A histidine, set beside an arginine on a helix, marked the site where a nanobody was modelled against a DED domain-containing protein from Bdelloidea. The surrounding surface mixed charged side chains with exposed leucines.

Target sequence: MTRSDFKLRTLLLEIDRHLTNVDRQRLCFLIGCEDVPRRLLDIIAKDGSAPMTDIWEALFDRRKITINNVNYLIERLGKIERLDLAELLKNYCPLPFSLSATPSTETRSQTTQRTTMSELFNYHDP

Starting nanobody: EVQLQASGGGLVQAGGSLRLSCAASRSISEFLLMGWYRQAPGKQRELVASILSSGSTYYPDSVKGRFAISRDNAENTVYLQMNSLKPEDTAVYYCNTRDYSLDGFWGQGTQVTVSS

This is the structural model for those sequences.
């Protein structure tokens, strides 16, 4: 998992936290079964408090969202009148990881959970 | 670079209330997301409240209905009102912000101790 992919996934978790039950149901209605398996949509339709994580993963799997293009979700969040959440994605700016020539570390993603928590917390360092 | 100053912790009896404050060195209008986390000894740090620039709030079930996050743009401060405190709320509480690039900034913790 790249740093940009981790940033986007973390943002999607935060978006889910701020969706209401009705928002999740309306969002899944706009997504539809051609873009995400019906079984996943049915879970949200029955229980709007269910998490959106499986929906996000299905959108990644079907390439409806990528680290370079989240317009699919921006449009749909706007349509359900969650412009504040759409704004979060509009301000998302993935770094081109393949262009990073940082010699300091190509530390593996497996250790990134702890390192990433440090970066997110900005706990240490200048 | 952002400086966050958390304060307002202390010792309180179960059922009591405390109000935590997190003062920022820059205008809090520059932050997309602000939140409070807590960490009890031997446990992982957990989110207890967050607020978006829009005013939308989130609380996990463990504190929903008892805690309220708010912000005051004029004072550059985020608050956490904690009511009906329980011994299991005992922890070090940290405030956190994220700017629009999703870079995170942390304040120093403030100890909250709830006696039974």
């Amino acid at each position: 998992m790249t740093r940009s992919d981790f940033k986007l996934r973390t943002l999607l978790l935060e978006i889910d936290r701020h969706l209401t039950n009705v928002d999740r149901q309306r969002l899944c209605f706009l997504i539809g079964c051609e873009d995400v398996p019906r079984r996943l949509l049915d879970i949200i339709a029955k229980d709007g408090s269910a998490p959106m994580t499986d929906i996000w993963e299905a959108l990644f799997d079907r390439r409806k969202i990528t680290i370079n293009n989240v317009n699919y979700l921006i449009e749909r969040l706007g349509k359900i009148e969650r412009l504040d959440l759409a704004e979060l994605l509009k301000n998302y700016c993935p770094l081109p990881f393949s262009l990073s020539a940082t010699p300091s570390t190509e530390t593996r993603s497996q250790t990134t959970q702890r390192t990433t928590m440090s970066e997110l917390f900005n706990y240490h360092d200048p | 670079e952002v400086q966050l100053q958390a304060s307002g912790g202390g010792l309180v009896q179960a059922g009591g209330s405390l109000r935590l404050s997190c003062a920022a060195s820059r205008s809090i209008s520059e932050f997309l997301l602000m939140g409070w986390y807590r960490q009890a000894p031997g446990k992982q740090r957990e989110l207890v409240a967050s607020i978006l620039s829009s005013g939308s709030t989130y609380y996990p079930d463990s504190v929903k209905g008892r805690f309220a996050i708010s912000r005051d743009n004029a004072e550059n401060t985020v608050y956490l009102q904690m009511n009906s405190l329980k011994p299991e709320d005992t922890a070090v509480y940290y405030c956190n912000t994220r700017d629009y690039s999703l870079d995170g900034f942390w304040g120093q913790g403030t100890q909250v101790t709830v006696s039974s």

All structures and binding effects described here were computed, and none was measured in a laboratory. Residues are numbered sequentially along each chain, not by an antibody scheme.

In the starting model, the nanobody's CDR2 gathered around that histidine, target His18, and reached target Asp84. CDR1 rested on target Glu14 and Leu88, while CDR3 met target Lys7, Leu11 and Asn91. Each mutant was made from the current lead and compared with it.

## Mutant 1: S54A

Binder Ser54, in CDR2, lay against target Asp84 and hydrogen-bonded to it. The alanine mutant was predicted to bind more weakly and was dropped. It had no reliable pose, but the missing hydroxyl suggested that this arrangement relied on the bond to Asp84.

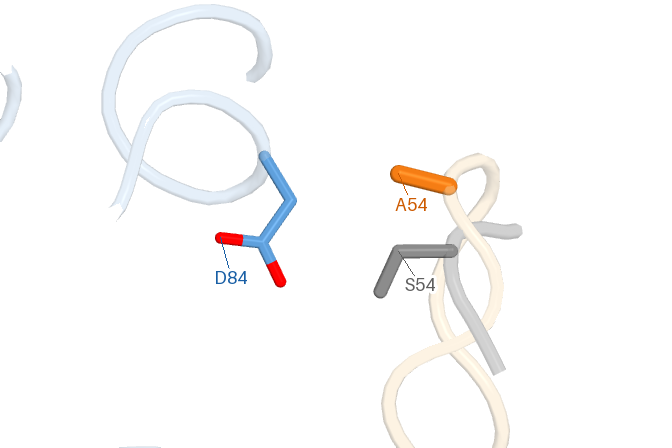
S54A beside target Asp84, with the old side chain gray, the new one orange and target residues blue. Here and below, any dashes link polar atoms that lie close in one sampled model; some don't hold up in repeat predictions, and the text doesn't count them.

## Mutant 2: S54Y

Tyrosine next replaced the same serine at target Asp84. The predicted effect was negative, and the starting design remained the current lead. No dependable placement emerged. Tyrosine carries its hydroxyl at the end of a large ring, probably too far out to copy the serine's bond.

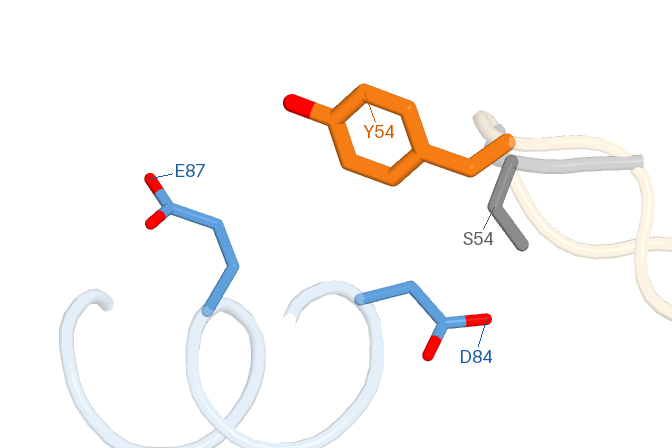
S54Y overlaid on the earlier pose, with target Asp84 and Glu87.

## Mutant 3: Y100R

In CDR3, binder Tyr100 rested against target Asn91. With arginine there, the nanobody was predicted to bind more tightly, and it became the current lead. Arg100 formed a salt bridge with target Glu87, and a shift in pose brought binder Leu32 against Asn91. A long, positive side chain plausibly suited this acidic neighbourhood better than a neutral ring.

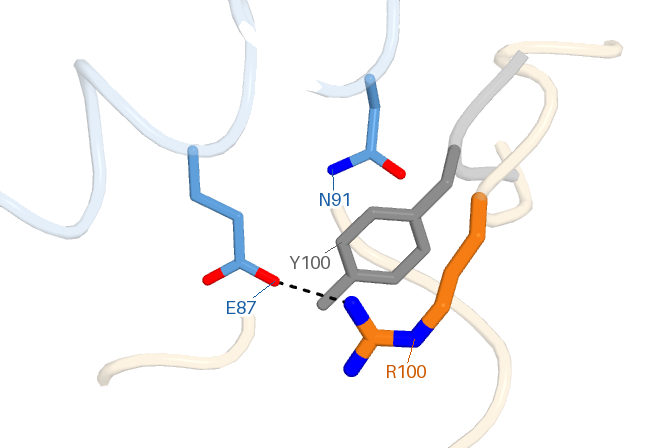
Y100R with target Glu87 and Asn91, the old binder overlaid on the new pose.

## Mutant 4: L32H+N96S

Binder Leu32, in CDR1, touched target Leu88 and Asn91, whereas binder Asn96, in CDR3, had no lasting contact. This mutant was predicted to bind far more weakly and was set aside without a credible pose. A polar histidine may have matched Leu88 poorly, or the serine may have unsettled CDR3; the two effects could not be separated.

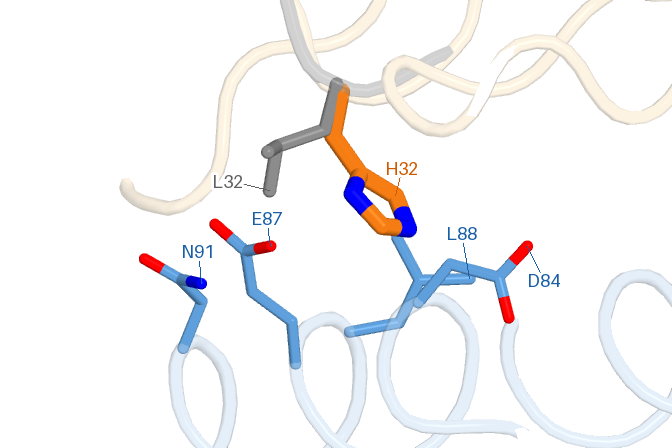
L32H overlaid on the earlier pose, with target Asp84, Glu87, Leu88 and Asn91.

## Mutant 5: S50Q+S56L+Y58E

All three positions lay in CDR2. Binder Ser50 hydrogen-bonded to target His18, Ser56 to target His18 and Arg82, and Tyr58 lay across target Arg17 and His18. The predicted effect was strongly negative, so the current lead stayed. The complex could not be modelled with confidence. Removing both a hydroxyl and an aromatic ring near His18 may have been costly, though no single mutation could be blamed.

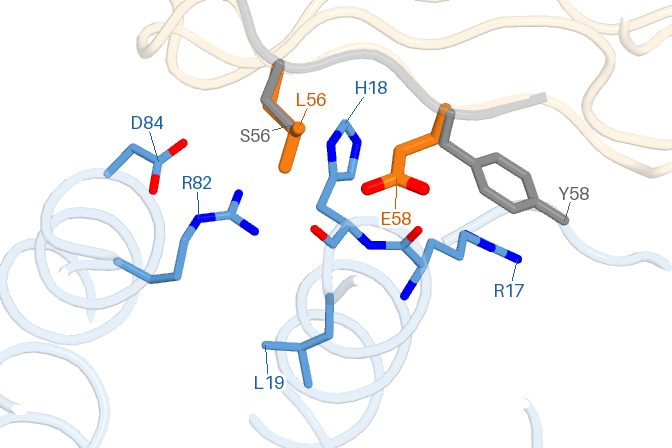
Y58E and S56L overlaid on the earlier pose, with target Arg17, His18, Arg82 and Asp84.

## Mutant 6: S50Q+S101W

Binder Ser50 bonded to target His18, and binder Ser101, in CDR3, used its backbone to bond to target Lys7. Together the mutations had a positive predicted effect, and both were carried forward.

Gln50 hydrogen-bonded to target Glu14 as well as His18. Trp101 kept the backbone bond, lay against target Cys93, Pro96 and Phe97, and bonded to the backbone of target Leu95. As the pose moved, binder Leu32 gained target Tyr92, and binder Ser56 took over the Asp84 hydrogen bond from Ser54, giving up His18 and Arg82. Either glutamine's reach or tryptophan's cover of a hydrophobic loop could have explained the gain.

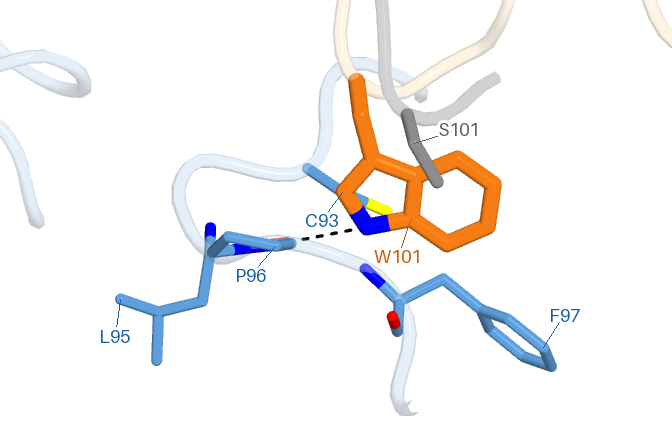
S101W with target Cys93, Leu95, Pro96 and Phe97, the old binder overlaid on the new pose.

## Mutant 7: S54V

Binder Ser54 now touched target Asp84 without a hydrogen bond. Valine left predicted binding essentially unchanged and was not kept. It spread onto target Glu87 and Leu88, but the pose shifted, binder Ser56 moved from Asp84 to target His18, and binder Leu33 lost Leu88. Gains and losses apparently cancelled.

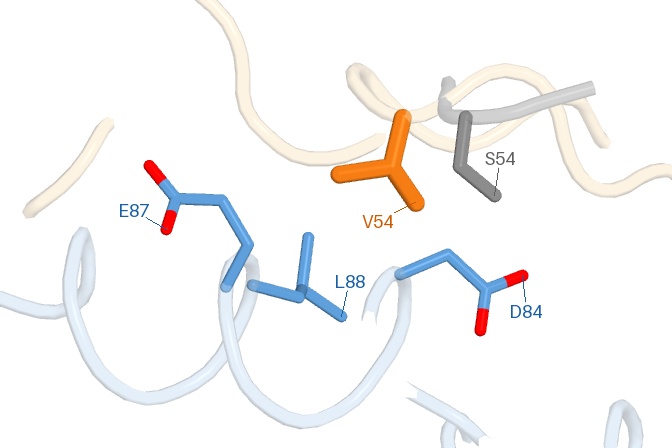
S54V with target Asp84, Glu87 and Leu88.

## Mutant 8: L102I

Binder Leu102, in CDR3, nestled among target Lys7, Leu11 and Tyr92. Its isomer was predicted to bind far more weakly and was discarded. With no trustworthy pose, contacts could not explain the loss. Since both residues are hydrophobic and equal in size, the exact shape probably mattered.

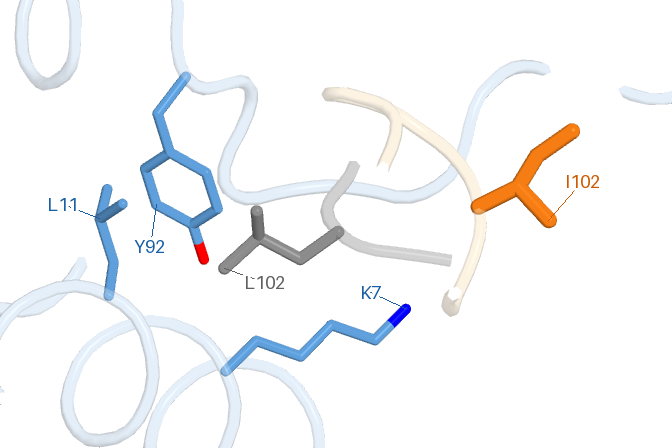
L102I overlaid on the earlier pose, with target Lys7, Leu11 and Tyr92.

## Mutant 9: Q50E

Binder Gln50 hydrogen-bonded to target Glu14 and His18. Turning its amide into an acid had a negative predicted effect, so glutamine stayed. Glu50 kept His18 and made a salt bridge with target Arg17, but lost Glu14, and the shifted pose separated binder Leu32 from target Tyr92. An amide can donate a hydrogen bond to Glu14, whereas a carboxylate would repel it, which likely outweighed the new bridge.

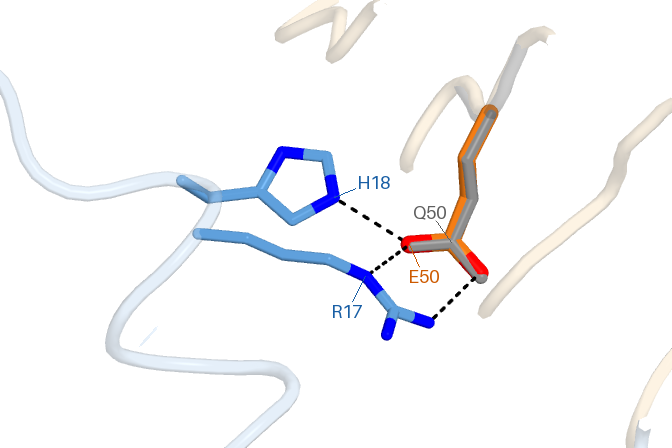
Q50E with target Arg17 and His18, the old binder overlaid on the new pose.

## Mutant 10: L32Y+Y58D+L102K

Binder Leu32 touched target Asn91 and Tyr92, Tyr58 covered target Arg17 and His18, and Leu102 met target Lys7, Leu11 and Tyr92. Much weaker binding was predicted, and none of the mutations was kept. No convincing pose was found. Crowding at position 32, loss of the ring at 58 and a positive charge beside target Lys7 were all possible causes.

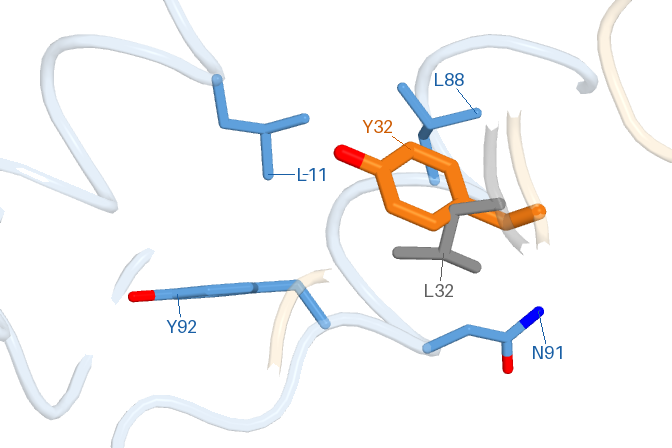
L32Y overlaid on the earlier pose, with target Leu11, Leu88, Asn91 and Tyr92.

## Mutant 11: S54T+R100Y+L102F

Binder Ser54 touched target Asp84, and Leu102 sat among target Lys7, Leu11 and Tyr92. Binder Arg100 by now bonded to the backbone of target Asn91 and lay against target Cys93, pairing with it backbone to backbone. The mutant was predicted to bind more weakly and went no further.

Thr54 bonded to the Asp84 backbone and reached target Glu87 and Leu88. However, Tyr100 only grazed Lys7, Phe102 left Leu11 and Tyr92 while gaining target Thr10, and binder Leu32 lost Asn91 and Tyr92. Losing hold of this stretch of the target probably cost more than threonine added.

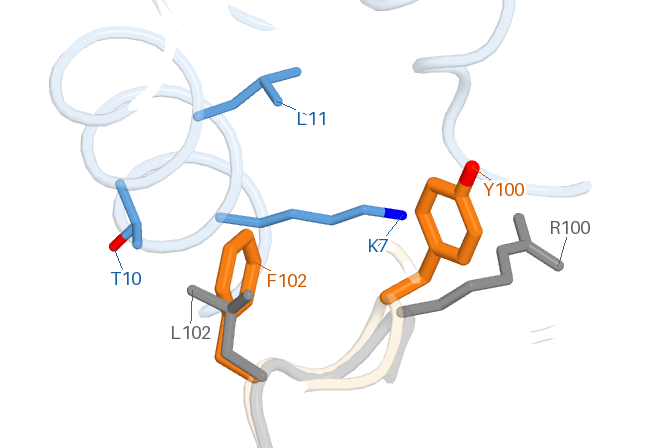
L102F and R100Y with target Lys7, Thr10 and Leu11, the old binder overlaid on the new pose.

## Mutant 12: L33I+L52P+R98M

Binder Leu33, in CDR1, touched target Glu14 and Leu88, and Leu52, in CDR2, touched target His18 and Leu88. Binder Arg98, in CDR3, had no persistent partner. The predicted effect was sharply negative, leaving the current lead in place. The mutant lacked a reliable pose. Proline may have distorted CDR2, but the other mutations were not tested alone.

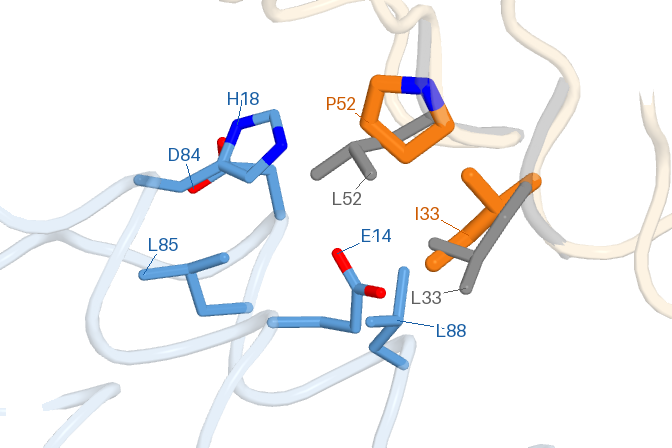
L52P and L33I overlaid on the earlier pose, with target Glu14, His18, Asp84, Leu85 and Leu88.

## Mutant 13: S54A

Alanine was tried again for binder Ser54, which lay against target Asp84. This time the nanobody was predicted to bind more tightly, and it became the current lead. Ala54 retained the Asp84 contact, and its backbone hydrogen-bonded to target Glu87. The reversal from mutant 1 probably reflected the changed pose: with binder Ser56 bonding to Asp84, the hydroxyl at 54 had become dispensable.

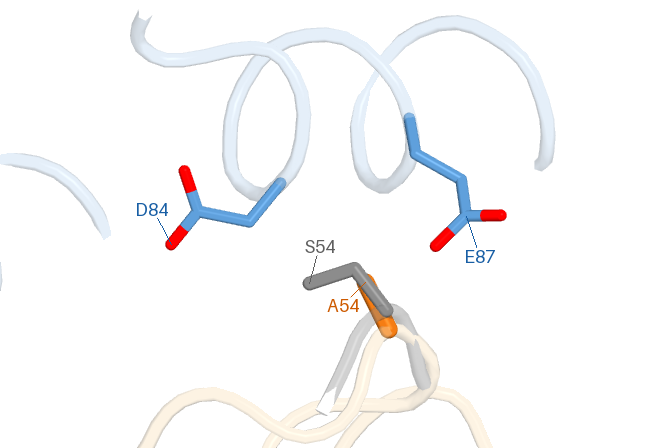
S54A with target Asp84 and Glu87.

## Mutant 14: S53I+L102V+G104S

Binder Ser53, in CDR2, only brushed target Glu87 and Leu88. In CDR3, Leu102 contacted target Lys7, Leu11 and Tyr92, and Gly104 had no steady partner. The predicted effect was positive, and all three mutations entered the current lead.

Ile53 settled against target Glu87, Leu88 and Asn91, Val102 kept the leucine's partners, and Ser104 skimmed target Glu119. In the adjusted pose, binder Leu32 gained Leu11 and Leu88, while binder Leu52 lost Leu88. Fuller hydrophobic cover of Leu88 was a plausible reason, although no mutation was isolated. Valine branches like isoleucine, so branching alone could not account for mutant 8.

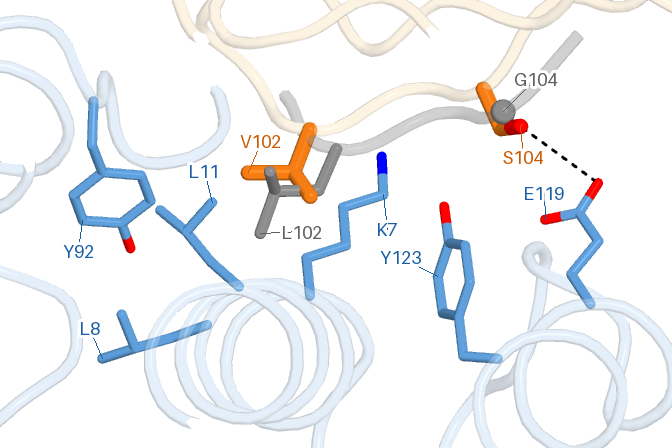
L102V and G104S with target Lys7, Leu11, Tyr92 and Glu119.

## Mutant 15: Q50N+Y58R

Binder Gln50 bonded to target Glu14 and His18, and Tyr58 lay over target Arg17 and His18. This pair was predicted to bind more weakly and was not adopted. Asn50 preserved the hydrogen bonds, and Arg58 formed a salt bridge with Glu14 but sat close to the like charge of Arg17. Binder Leu33 and Arg98 lost Glu14, and framework Leu47 lost Arg17. Repulsion and displaced neighbours may have outweighed the bridge.

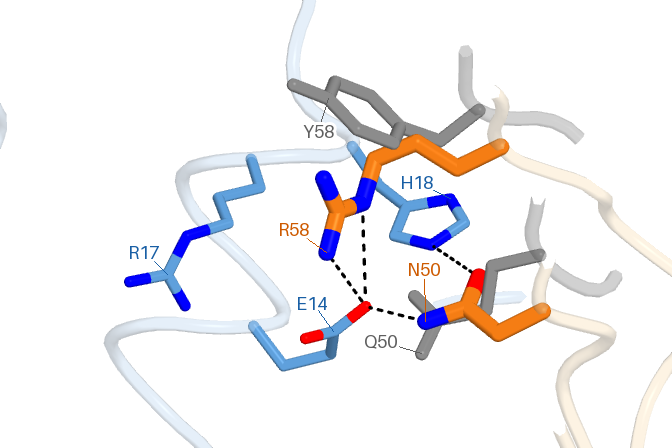
Y58R and Q50N with target Glu14, Arg17 and His18.

## Mutant 16: R100F

Binder Arg100 hydrogen-bonded to target Asn91 and lay along target Cys93, their backbones paired. Phenylalanine was predicted to bind far more weakly, so arginine remained. No dependable pose emerged. As with tyrosine, a rigid ring seemed a poor substitute for a flexible side chain able to donate hydrogen bonds.

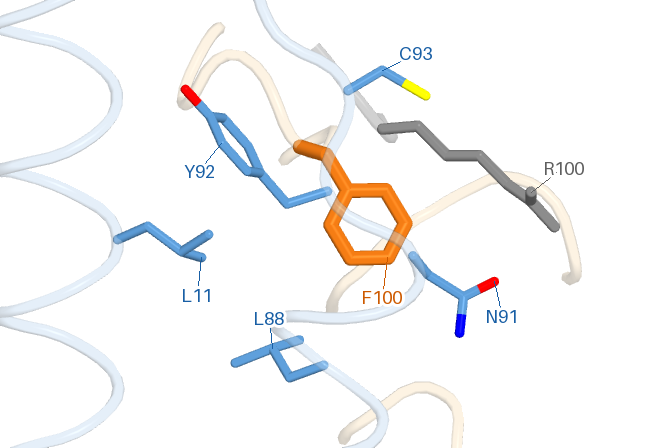
R100F overlaid on the earlier pose, with target Leu88, Asn91, Tyr92 and Cys93.

## What the predictions favored

Mutant 14 was the best design overall, carrying S50Q+S53I+S54A+Y100R+S101W+L102V+G104S. It was predicted to bind far more tightly than the starting nanobody, with a confidently modelled interface.

Final nanobody: EVQLQASGGGLVQAGGSLRLSCAASRSISEFLLMGWYRQAPGKQRELVAQILIAGSTYYPDSVKGRFAISRDNAENTVYLQMNSLKPEDTAVYYCNTRDRWVDSFWGQGTQVTVSS

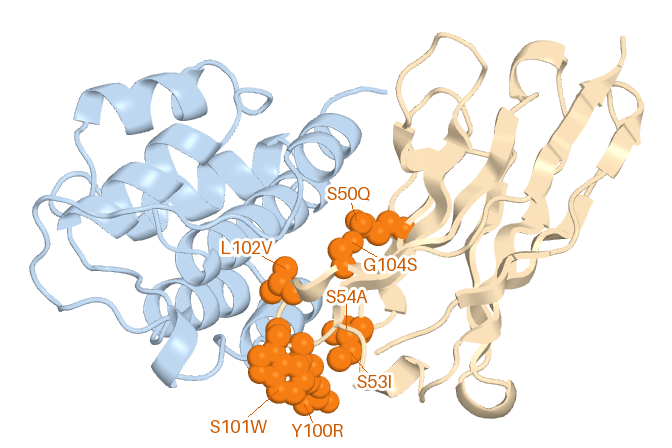
The final complex, with the target pale blue, the binder pale orange and side chains that differ from the start as orange spheres.

Around target Glu14, Arg17 and His18, the predictions favored a neutral amide at binder position 50 and tyrosine at 58, flanked by leucines at 33, 47 and 52. Over target Leu11, Leu88 and Tyr92, they favored aliphatic side chains: binder Leu32, Ile53 and Val102. Binder Arg100 and Trp101 held the stretch from target Asn91 to Leu95. A small alanine suited binder position 54 once Ser56 supplied the bond to target Asp84. Salt bridges completed the interface, from binder Arg98 to target Glu14 and Glu119, and from binder Asp103 to target Lys7.

The predictions disfavored an acid at binder position 50, an aromatic ring at 100 and isoleucine at 102. Charges at 58, rings at 32, proline at 52 and lysine or phenylalanine at 102 also fared poorly, but only in combinations, so those cautions were less certain.